Biochemist: How does a nanobody grip a patch of hydrophobic side chains while also satisfying the polar backbone groups exposed among them? That is the problem posed by this FeoA-like domain-containing protein from Methanosarcinaceae.

The target sequence is MIAENSHLSLNPSLKTTTLSSMEPKKAGKISHLETKNTGILQKLIAMGILPGMPVTLLRRSPSYLFEVDQTRYAVDREIANHIYVSY

The starting nanobody is EVQLVESGGGLVQPGGSLTLSCAASGSTSGILLMAWYRQAPGKKRELVAGILKDGRINYADSVKGRFTISRDNAKNSVYLQMNSLRAEDTAVYYCAVVKLDNGGKLHWGQGTLVTVSS

Predicted starting complex, target first:
């Protein structure tokens, strides 16, 4: 079966997308972060953008404005592409 | 590969306290985040608390003021002091880490059961 989904909600059958592709005004949950850029990873974690937190994309332009646990963030597309969300 | 071993779970009465511990061993270089998640029966896993290598902390709103996370970087260990426990805190508690060299994926422990019941 699926090793990465052995215990918890990381079920491969769940639909996930990047924050950059998320439909605005829809509620989701951060599924995971994925990037080889350790600076981006460290920044996201330090900002409180953690797996399991609720997320809503508010708009895509001029930057990706989103809300995680009642805090709003604005990031460019490169950063938004590293945040994976599930509905 | 990193291994995580949780301990300290058990049965406790409402209003009681428990301390959870988690030790990381094996490939422990680059651990940035150490965190506790929990999963109640039939529910999705939720973040309880996280602590960064530099000491920065994040708590779920439901546990603020009752739970305290701490970390010993020299021992690669994370602790969760749980006070004023309530029935809704009943869950399997999982230790998790993010390592910088694994692309942001969580590594999970096996879990420790906490039951809050009269």
């Amino acid at each position: 079966m699926i090793a990465e989904n052995s215990h918890l909600s990381l079920n491969p059958s769940l639909k996930t997308t990047t924050l950059s592709s998320m439909e605005p005004k829809k509620a989701g949950k951060i599924s995971h972060l994925e990037t080889k850029n350790t600076g981006i990873l460290q920044k996201l974690i330090a900002m409180g953008i953690l797996p399991g937190m609720p997320v809503t994309l508010l708009r895509r332009s001029p930057s990706y404005l989103f809300e995680v646990d009642q805090t709003r963030y604005a990031v460019d597309r490169e950063i938004a592409n590293h945040i994976y969300v599930s509905y | 590969e990193v291994q995580l071993v949780e301990s300290g779970g058990g049965l406790v009465q409402p209003g009681g306290s428990l301390t959870l511990s988690c030790a990381a061993s094996g490939s422990t270089s680059g651990i940035l985040l150490m965190a506790w998640y929990r999963q109640a029966p039939g529910k999705k896993r939720e973040l309880v608390a996280g602590i960064l290598k530099d000491g920065r902390i994040n708590y779920a709103d439901s546990v603020k003021g009752r739970f305290t996370i701490s970390r010993d970087n020299a021992k690669n260990s994370v602790y969760l002091q749980m006070n004023s426990l309530r029935a809704e805190d009943t869950a399997v508690y999982y230790c998790a880490v993010v390592k910088l060299d694994n692309g942001g994926k969580l590594h999970w422990g096996q879990g420790t059961l906490v039951t809050v019941s009269s």

Structural biologist: All structures and binding effects here are computed, and would need experiments to confirm them. Numbering runs sequentially along each chain, without an antibody scheme. Each design is made from, and compared with, the baseline, meaning the best design so far.

Biochemist: Will the target be bound less tightly after L100F, G103D and K105I in CDR3?

Structural biologist: Yes, less tightly, by prediction. In the baseline, binder L100 rests against target T38, G103 makes a backbone-to-backbone hydrogen bond with target T35, and K105 grazes target L33. The variant has no reliable pose, and no single mutation can be blamed.

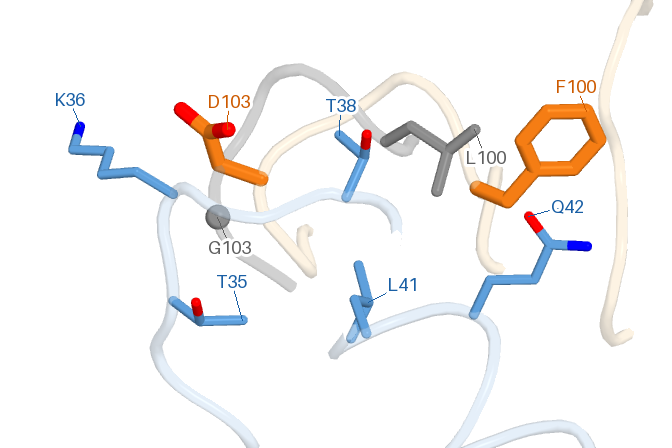
G103D and L100F near target T35, T38 and L41, with old side chains gray, new ones orange and target residues blue. Only one of the repeated predictions is pictured each time, with dashes for its possible hydrogen bonds; the text goes by what most predictions agree on, which may be fewer bonds.

Biochemist: Is R56Y in CDR2 an improvement or a regression?

Structural biologist: A predicted regression. The arginine only brushes target A46, and the tyrosine variant cannot be placed confidently, so the contacts leave this unexplained.

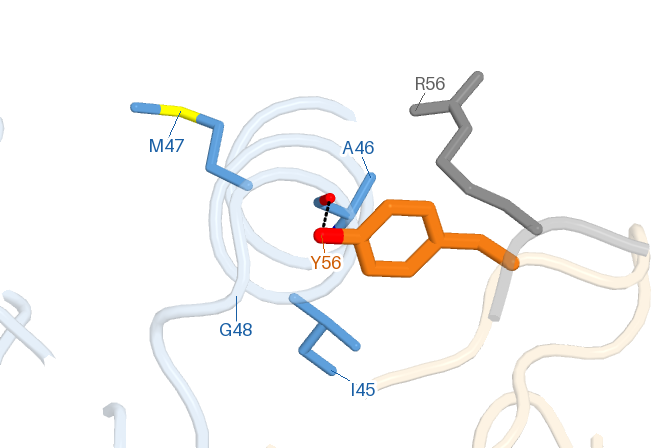
R56Y beside target I45, A46, M47 and G48.

Biochemist: Should K53F, D54N and N58R, all in CDR2, keep, gain or lose binding?

Structural biologist: They are expected to gain binding, and all enter the baseline. Binder positions 53 and 54 previously lack steady contacts; now the pose shifts, F53 lies against target Q42, I45 and A46, and N54 grazes A46. R58 retains the asparagine's contact with target L50, reaches target M53 and hydrogen-bonds to the backbone of target M47. Arginine plausibly suits this spot by combining a long nonpolar stem with a hydrogen-donating tip, though its contribution is not isolated.

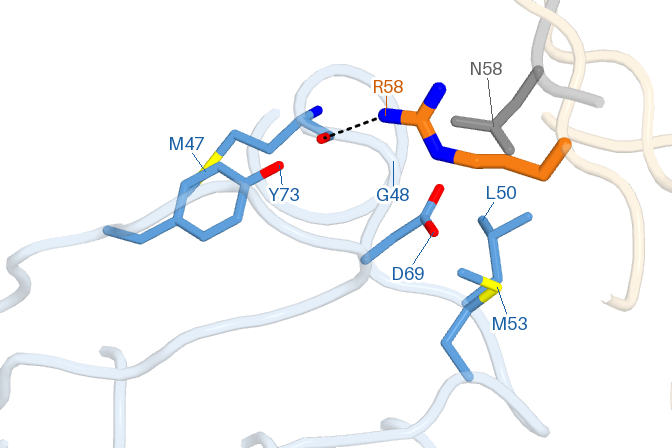
N58R among target M47, L50, M53, D69 and Y73.

Biochemist: Does binding weaken with L52Y in CDR2 plus G103S and G104A in CDR3?

Structural biologist: Yes, the predicted loss is large. Binder L52 sits against target I45, A46 and L50, G103 bonds to target T35, and G104 skims target L33 and L41. No dependable pose emerges. Burying a hydroxyl or restricting a glycine-rich loop could each be costly.

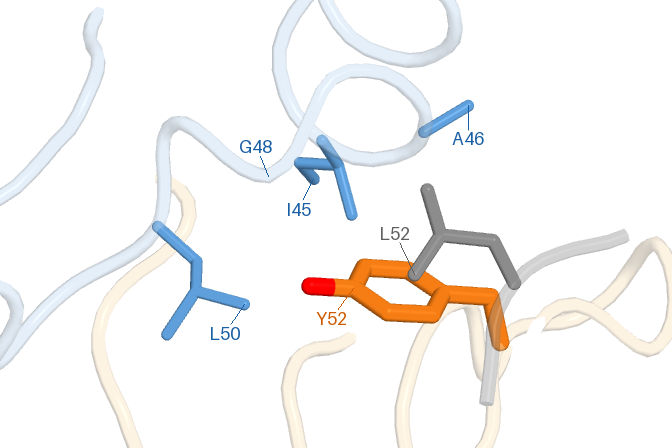
L52Y beside target I45, A46, G48 and L50.

Biochemist: Is L52F with K105H a step forward or back?

Structural biologist: Neither; predicted binding is on par, so the baseline stays. F52 keeps target I45 and L50, trading A46 for G48 and I49, while H105 lightly meets target L33 and E34, where lysine has no steady partner. The framework picks up target L10, but binder F53 loses target Q42. An aromatic ring apparently fits at 52 in this combination.

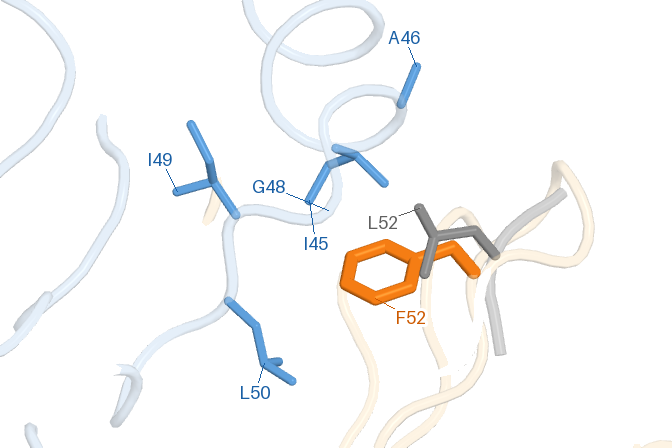
L52F beside target I45, G48, I49 and L50.

Biochemist: What is expected of L32F in CDR1: binding kept, gained or lost?

Structural biologist: Lost, in the prediction. The leucine nestles against L41, Q42 and I45 on the target helix. A rigid ring may fit there poorly, although there is no trustworthy pose to check.

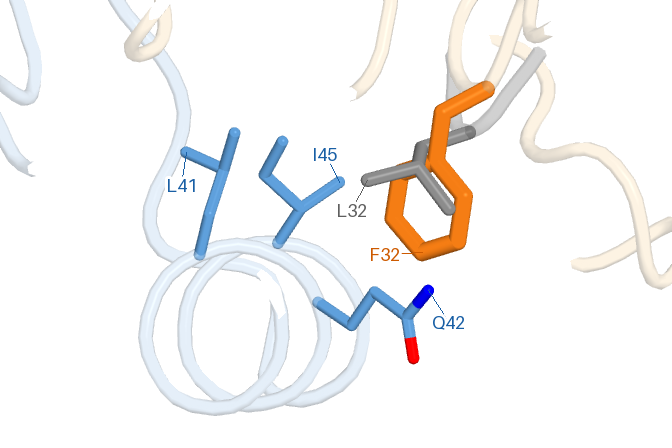
L32F beside target L41, Q42 and I45.

Biochemist: Will G103L alone loosen the grip?

Structural biologist: Yes, modelled binding is weaker. The backbone hydrogen bond to target T35 gives way to glancing contacts along target residues 33 to 36 and with L41. Binder L100 gains target Q42 as F53 loses it. Glycine probably permits the close approach or backbone shape that the bond needs.

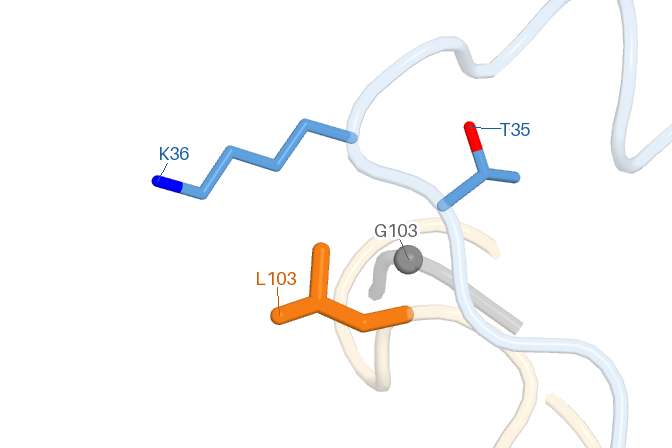
G103L beside target T35 and K36.

Biochemist: Does V98W in CDR3 improve on the baseline or fall behind?

Structural biologist: It falls behind in predicted binding. Valine only just reaches target L41, but that need not mean there is room for tryptophan. Crowding is a guess, since the variant's placement is uncertain.

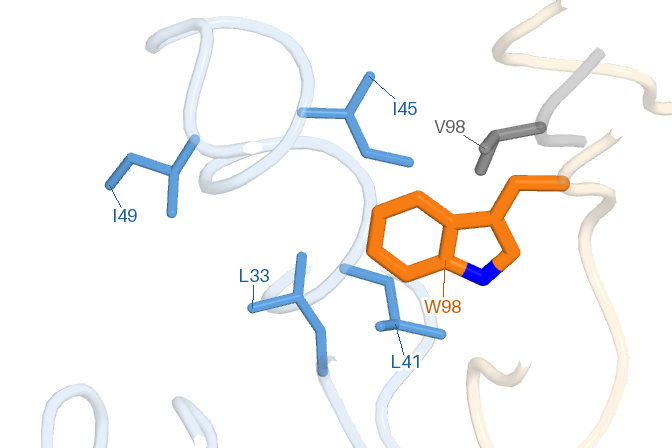
V98W near target L33, L41, I45 and I49.

Biochemist: Would L100D with G104Q keep, gain or lose binding?

Structural biologist: It is expected to lose a great deal. Binder L100 covers target T38, and G104 lies at the edge of target L33 and L41. Charge near this hydrophobic surface, or a side chain replacing glycine, could be responsible; no convincing pose distinguishes them.

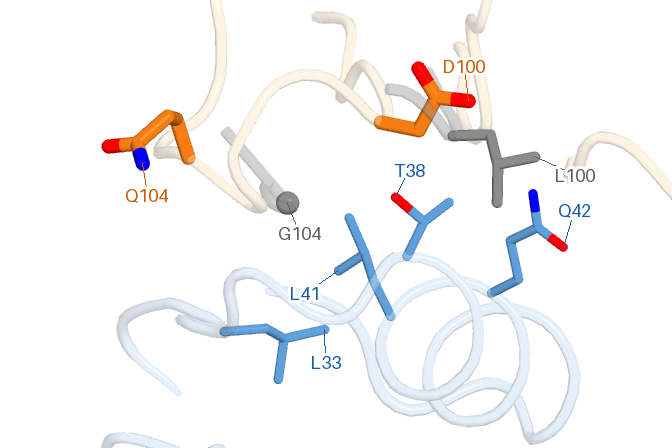
L100D and G104Q near target L33, T38, L41 and Q42.

Biochemist: Is the target held less tightly after L106Y in CDR3?

Structural biologist: Yes, according to the prediction. Leucine makes a nonpolar contact with the ring of target P51. The larger, more polar tyrosine may disturb that fit, but its position is unresolved.

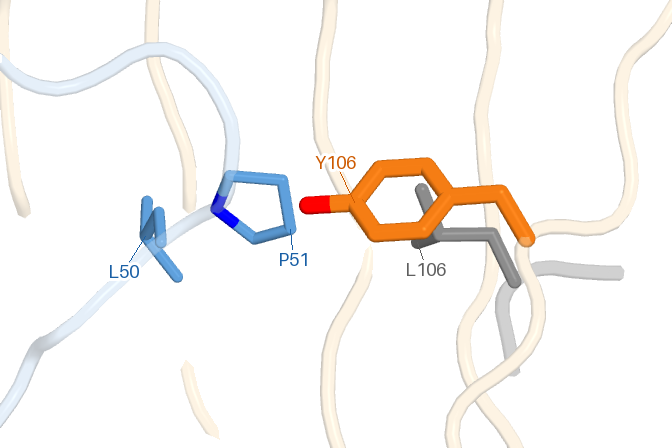
L106Y beside target L50 and P51.

Biochemist: Is N102S in CDR3 an improvement or a regression?

Structural biologist: A computed improvement, and it joins the baseline. Asparagine has no steady contact, and serine merely brushes target L41. Farther away, binder R58 gains hydrogen bonds to target Y73 and the backbone of target G48, against which it also packs. The benefit may therefore be indirect, through how the nanobody settles.

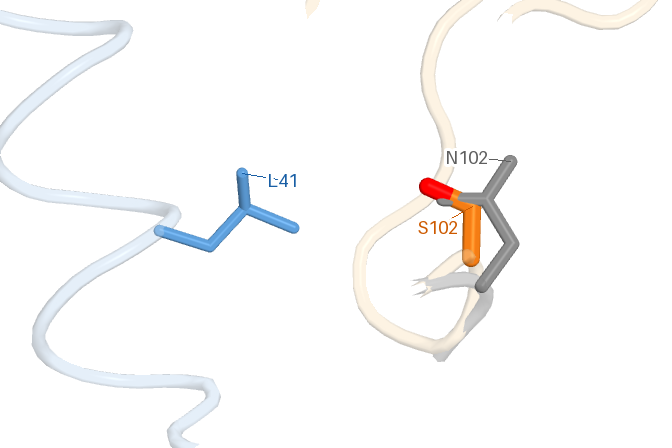
N102S beside target L41.

Biochemist: With L100Q and G103L together, is binding likely to hold, rise or fall?

Structural biologist: It is predicted to fall sharply. Q100 keeps target T38 and adds a hydrogen bond to target Q42, but L103 exchanges the T35 backbone bond for contact with target K36. Binder N54 and R56 also lose their baseline bonds to the backbone of target A46 and M47. One new side-chain bond seems poor compensation.

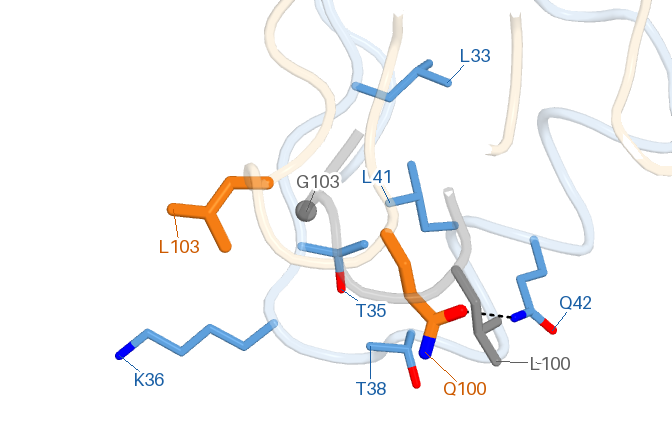
G103L and L100Q near target T35, K36, T38 and Q42.

Biochemist: Will N54L make binding less tight?

Structural biologist: Yes, as modelled. Asparagine hydrogen-bonds to the backbone of target A46, which a leucine side chain cannot do, and L54 finds no steady partner. Neighbouring F53 also comes off target Q42, I45 and A46, suggesting that N54 helps seat the loop.

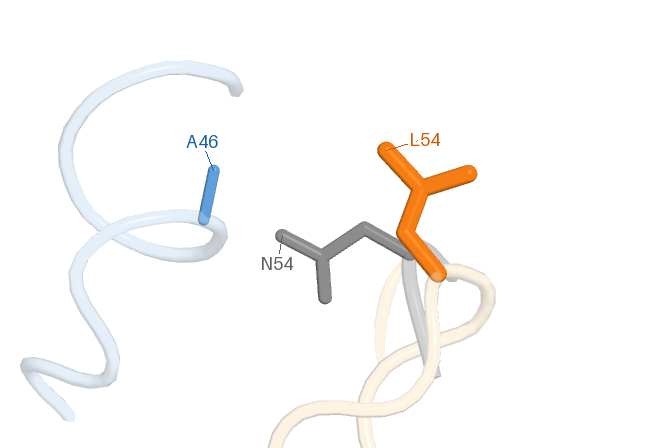
N54L beside target A46.

Biochemist: Is F53S better or worse than the baseline?

Structural biologist: Neither; predicted binding is about equal, and F53 stays. Serine gives up the ring's contacts with target Q42, I45 and A46, and binder N54 loses its bond to A46. The contacts do not explain this tolerance, and it warns against blaming the N54L result on those same losses alone.

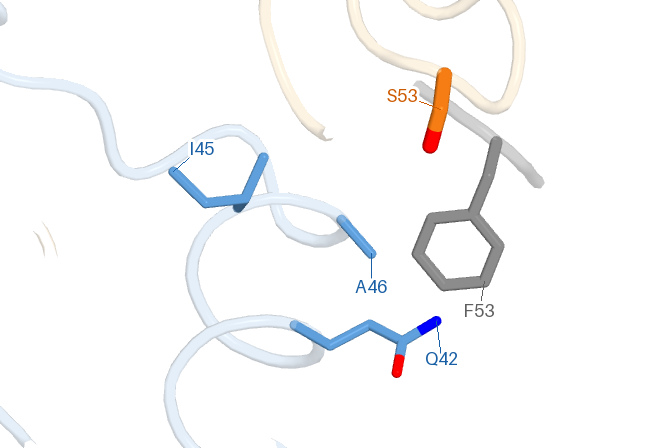
F53S beside target Q42, I45 and A46.

Biochemist: Should L52T with L100S keep, gain or lose binding?

Structural biologist: A large gain is predicted, and both are carried forward. T52 retains target I45 but releases A46 and L50, while S100 only skims target T38 and L41. Elsewhere, binder L33 closes onto target I45, R56 onto target G48, and V98 onto target L41. Smaller side chains may let the surrounding surface fit more closely, though neither mutation is tested alone.

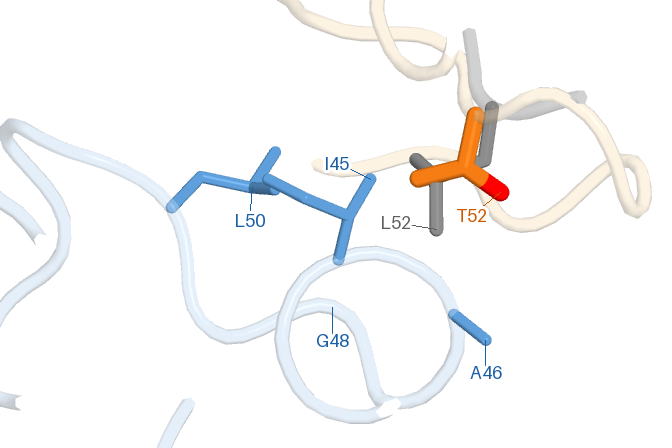
L52T beside target I45, A46, G48 and L50.

Biochemist: Does the hold weaken with F53G and Y59V in CDR2, plus L106F?

Structural biologist: Yes, the computed hold is weaker. G53 loses the ring's contacts with the target helix, and V59 loses a faint touch on target M53. F106 still meets target P51, but binder V98 leaves target L41. Since serine is tolerated at 53, the missing ring alone is an unlikely explanation.

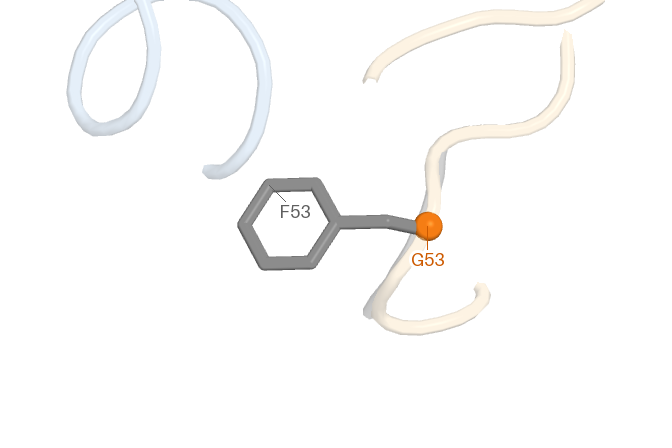
F53G, with the old binder laid onto the new pose and no target residue close enough to draw.

Biochemist: Is K99M in CDR3 an advance or a setback?

Structural biologist: Neither; it is predicted to bind comparably, and K99 stays. Both side chains only graze target L41, so the charge seems to matter little.

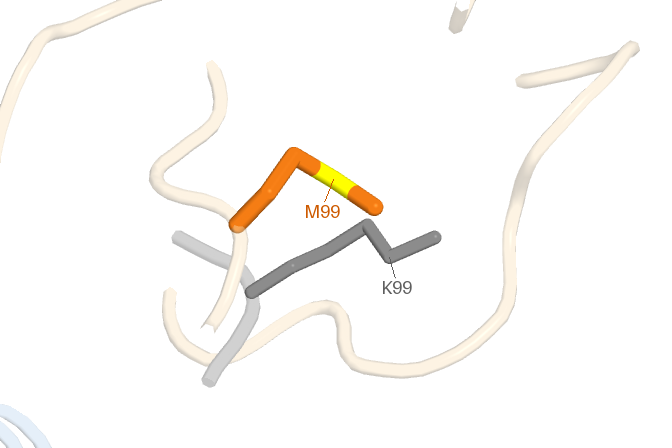
K99M, with no target residue close enough to draw.

Biochemist: Which design ranks highest overall?

Structural biologist: The one carrying L52T, K53F, D54N, N58R, L100S and N102S. Its interface is confidently modelled, and its predicted binding is far better than the starting nanobody's.

Its sequence is EVQLVESGGGLVQPGGSLTLSCAASGSTSGILLMAWYRQAPGKKRELVAGITFNGRIRYADSVKGRFTISRDNAKNSVYLQMNSLRAEDTAVYYCAVVKSDSGGKLHWGQGTLVTVSS

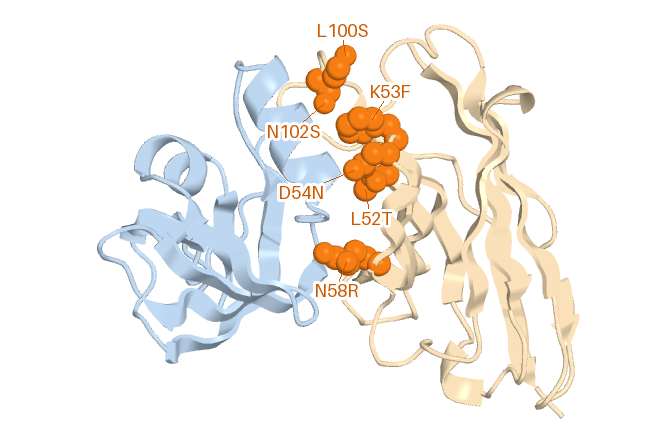
The whole final complex, with the target pale blue, the binder pale orange and side chains that differ from the start as orange spheres.

Biochemist: So what does this target want from a binder?

Structural biologist: The predictions favor moderately sized hydrophobic side chains surrounded by hydrogen bonds to the target backbone. Binder L32, L33 and V98 cover target L41, I45 and L50. Binder L106 and Y37 meet target P51, with Y37 bonding to its backbone, and binder L47 rests on target G52 and M53.

In CDR2 they favor the donors N54, R56 and R58 facing the backbone of target residues 46 to 48, with R58 and framework K64 also forming salt bridges to target D69. Glycine at binder 103 preserves the bond to target T35. Small polar residues are preferred at 102 and, as a pair, at 52 and 100, while 53 and 99 allow some variation.

They disfavor bulky aromatics at binder 32, 56, 98 and 106, leucine at 54, and replacing G103. Changing G104 is also suspect, although it only occurs alongside other mutations.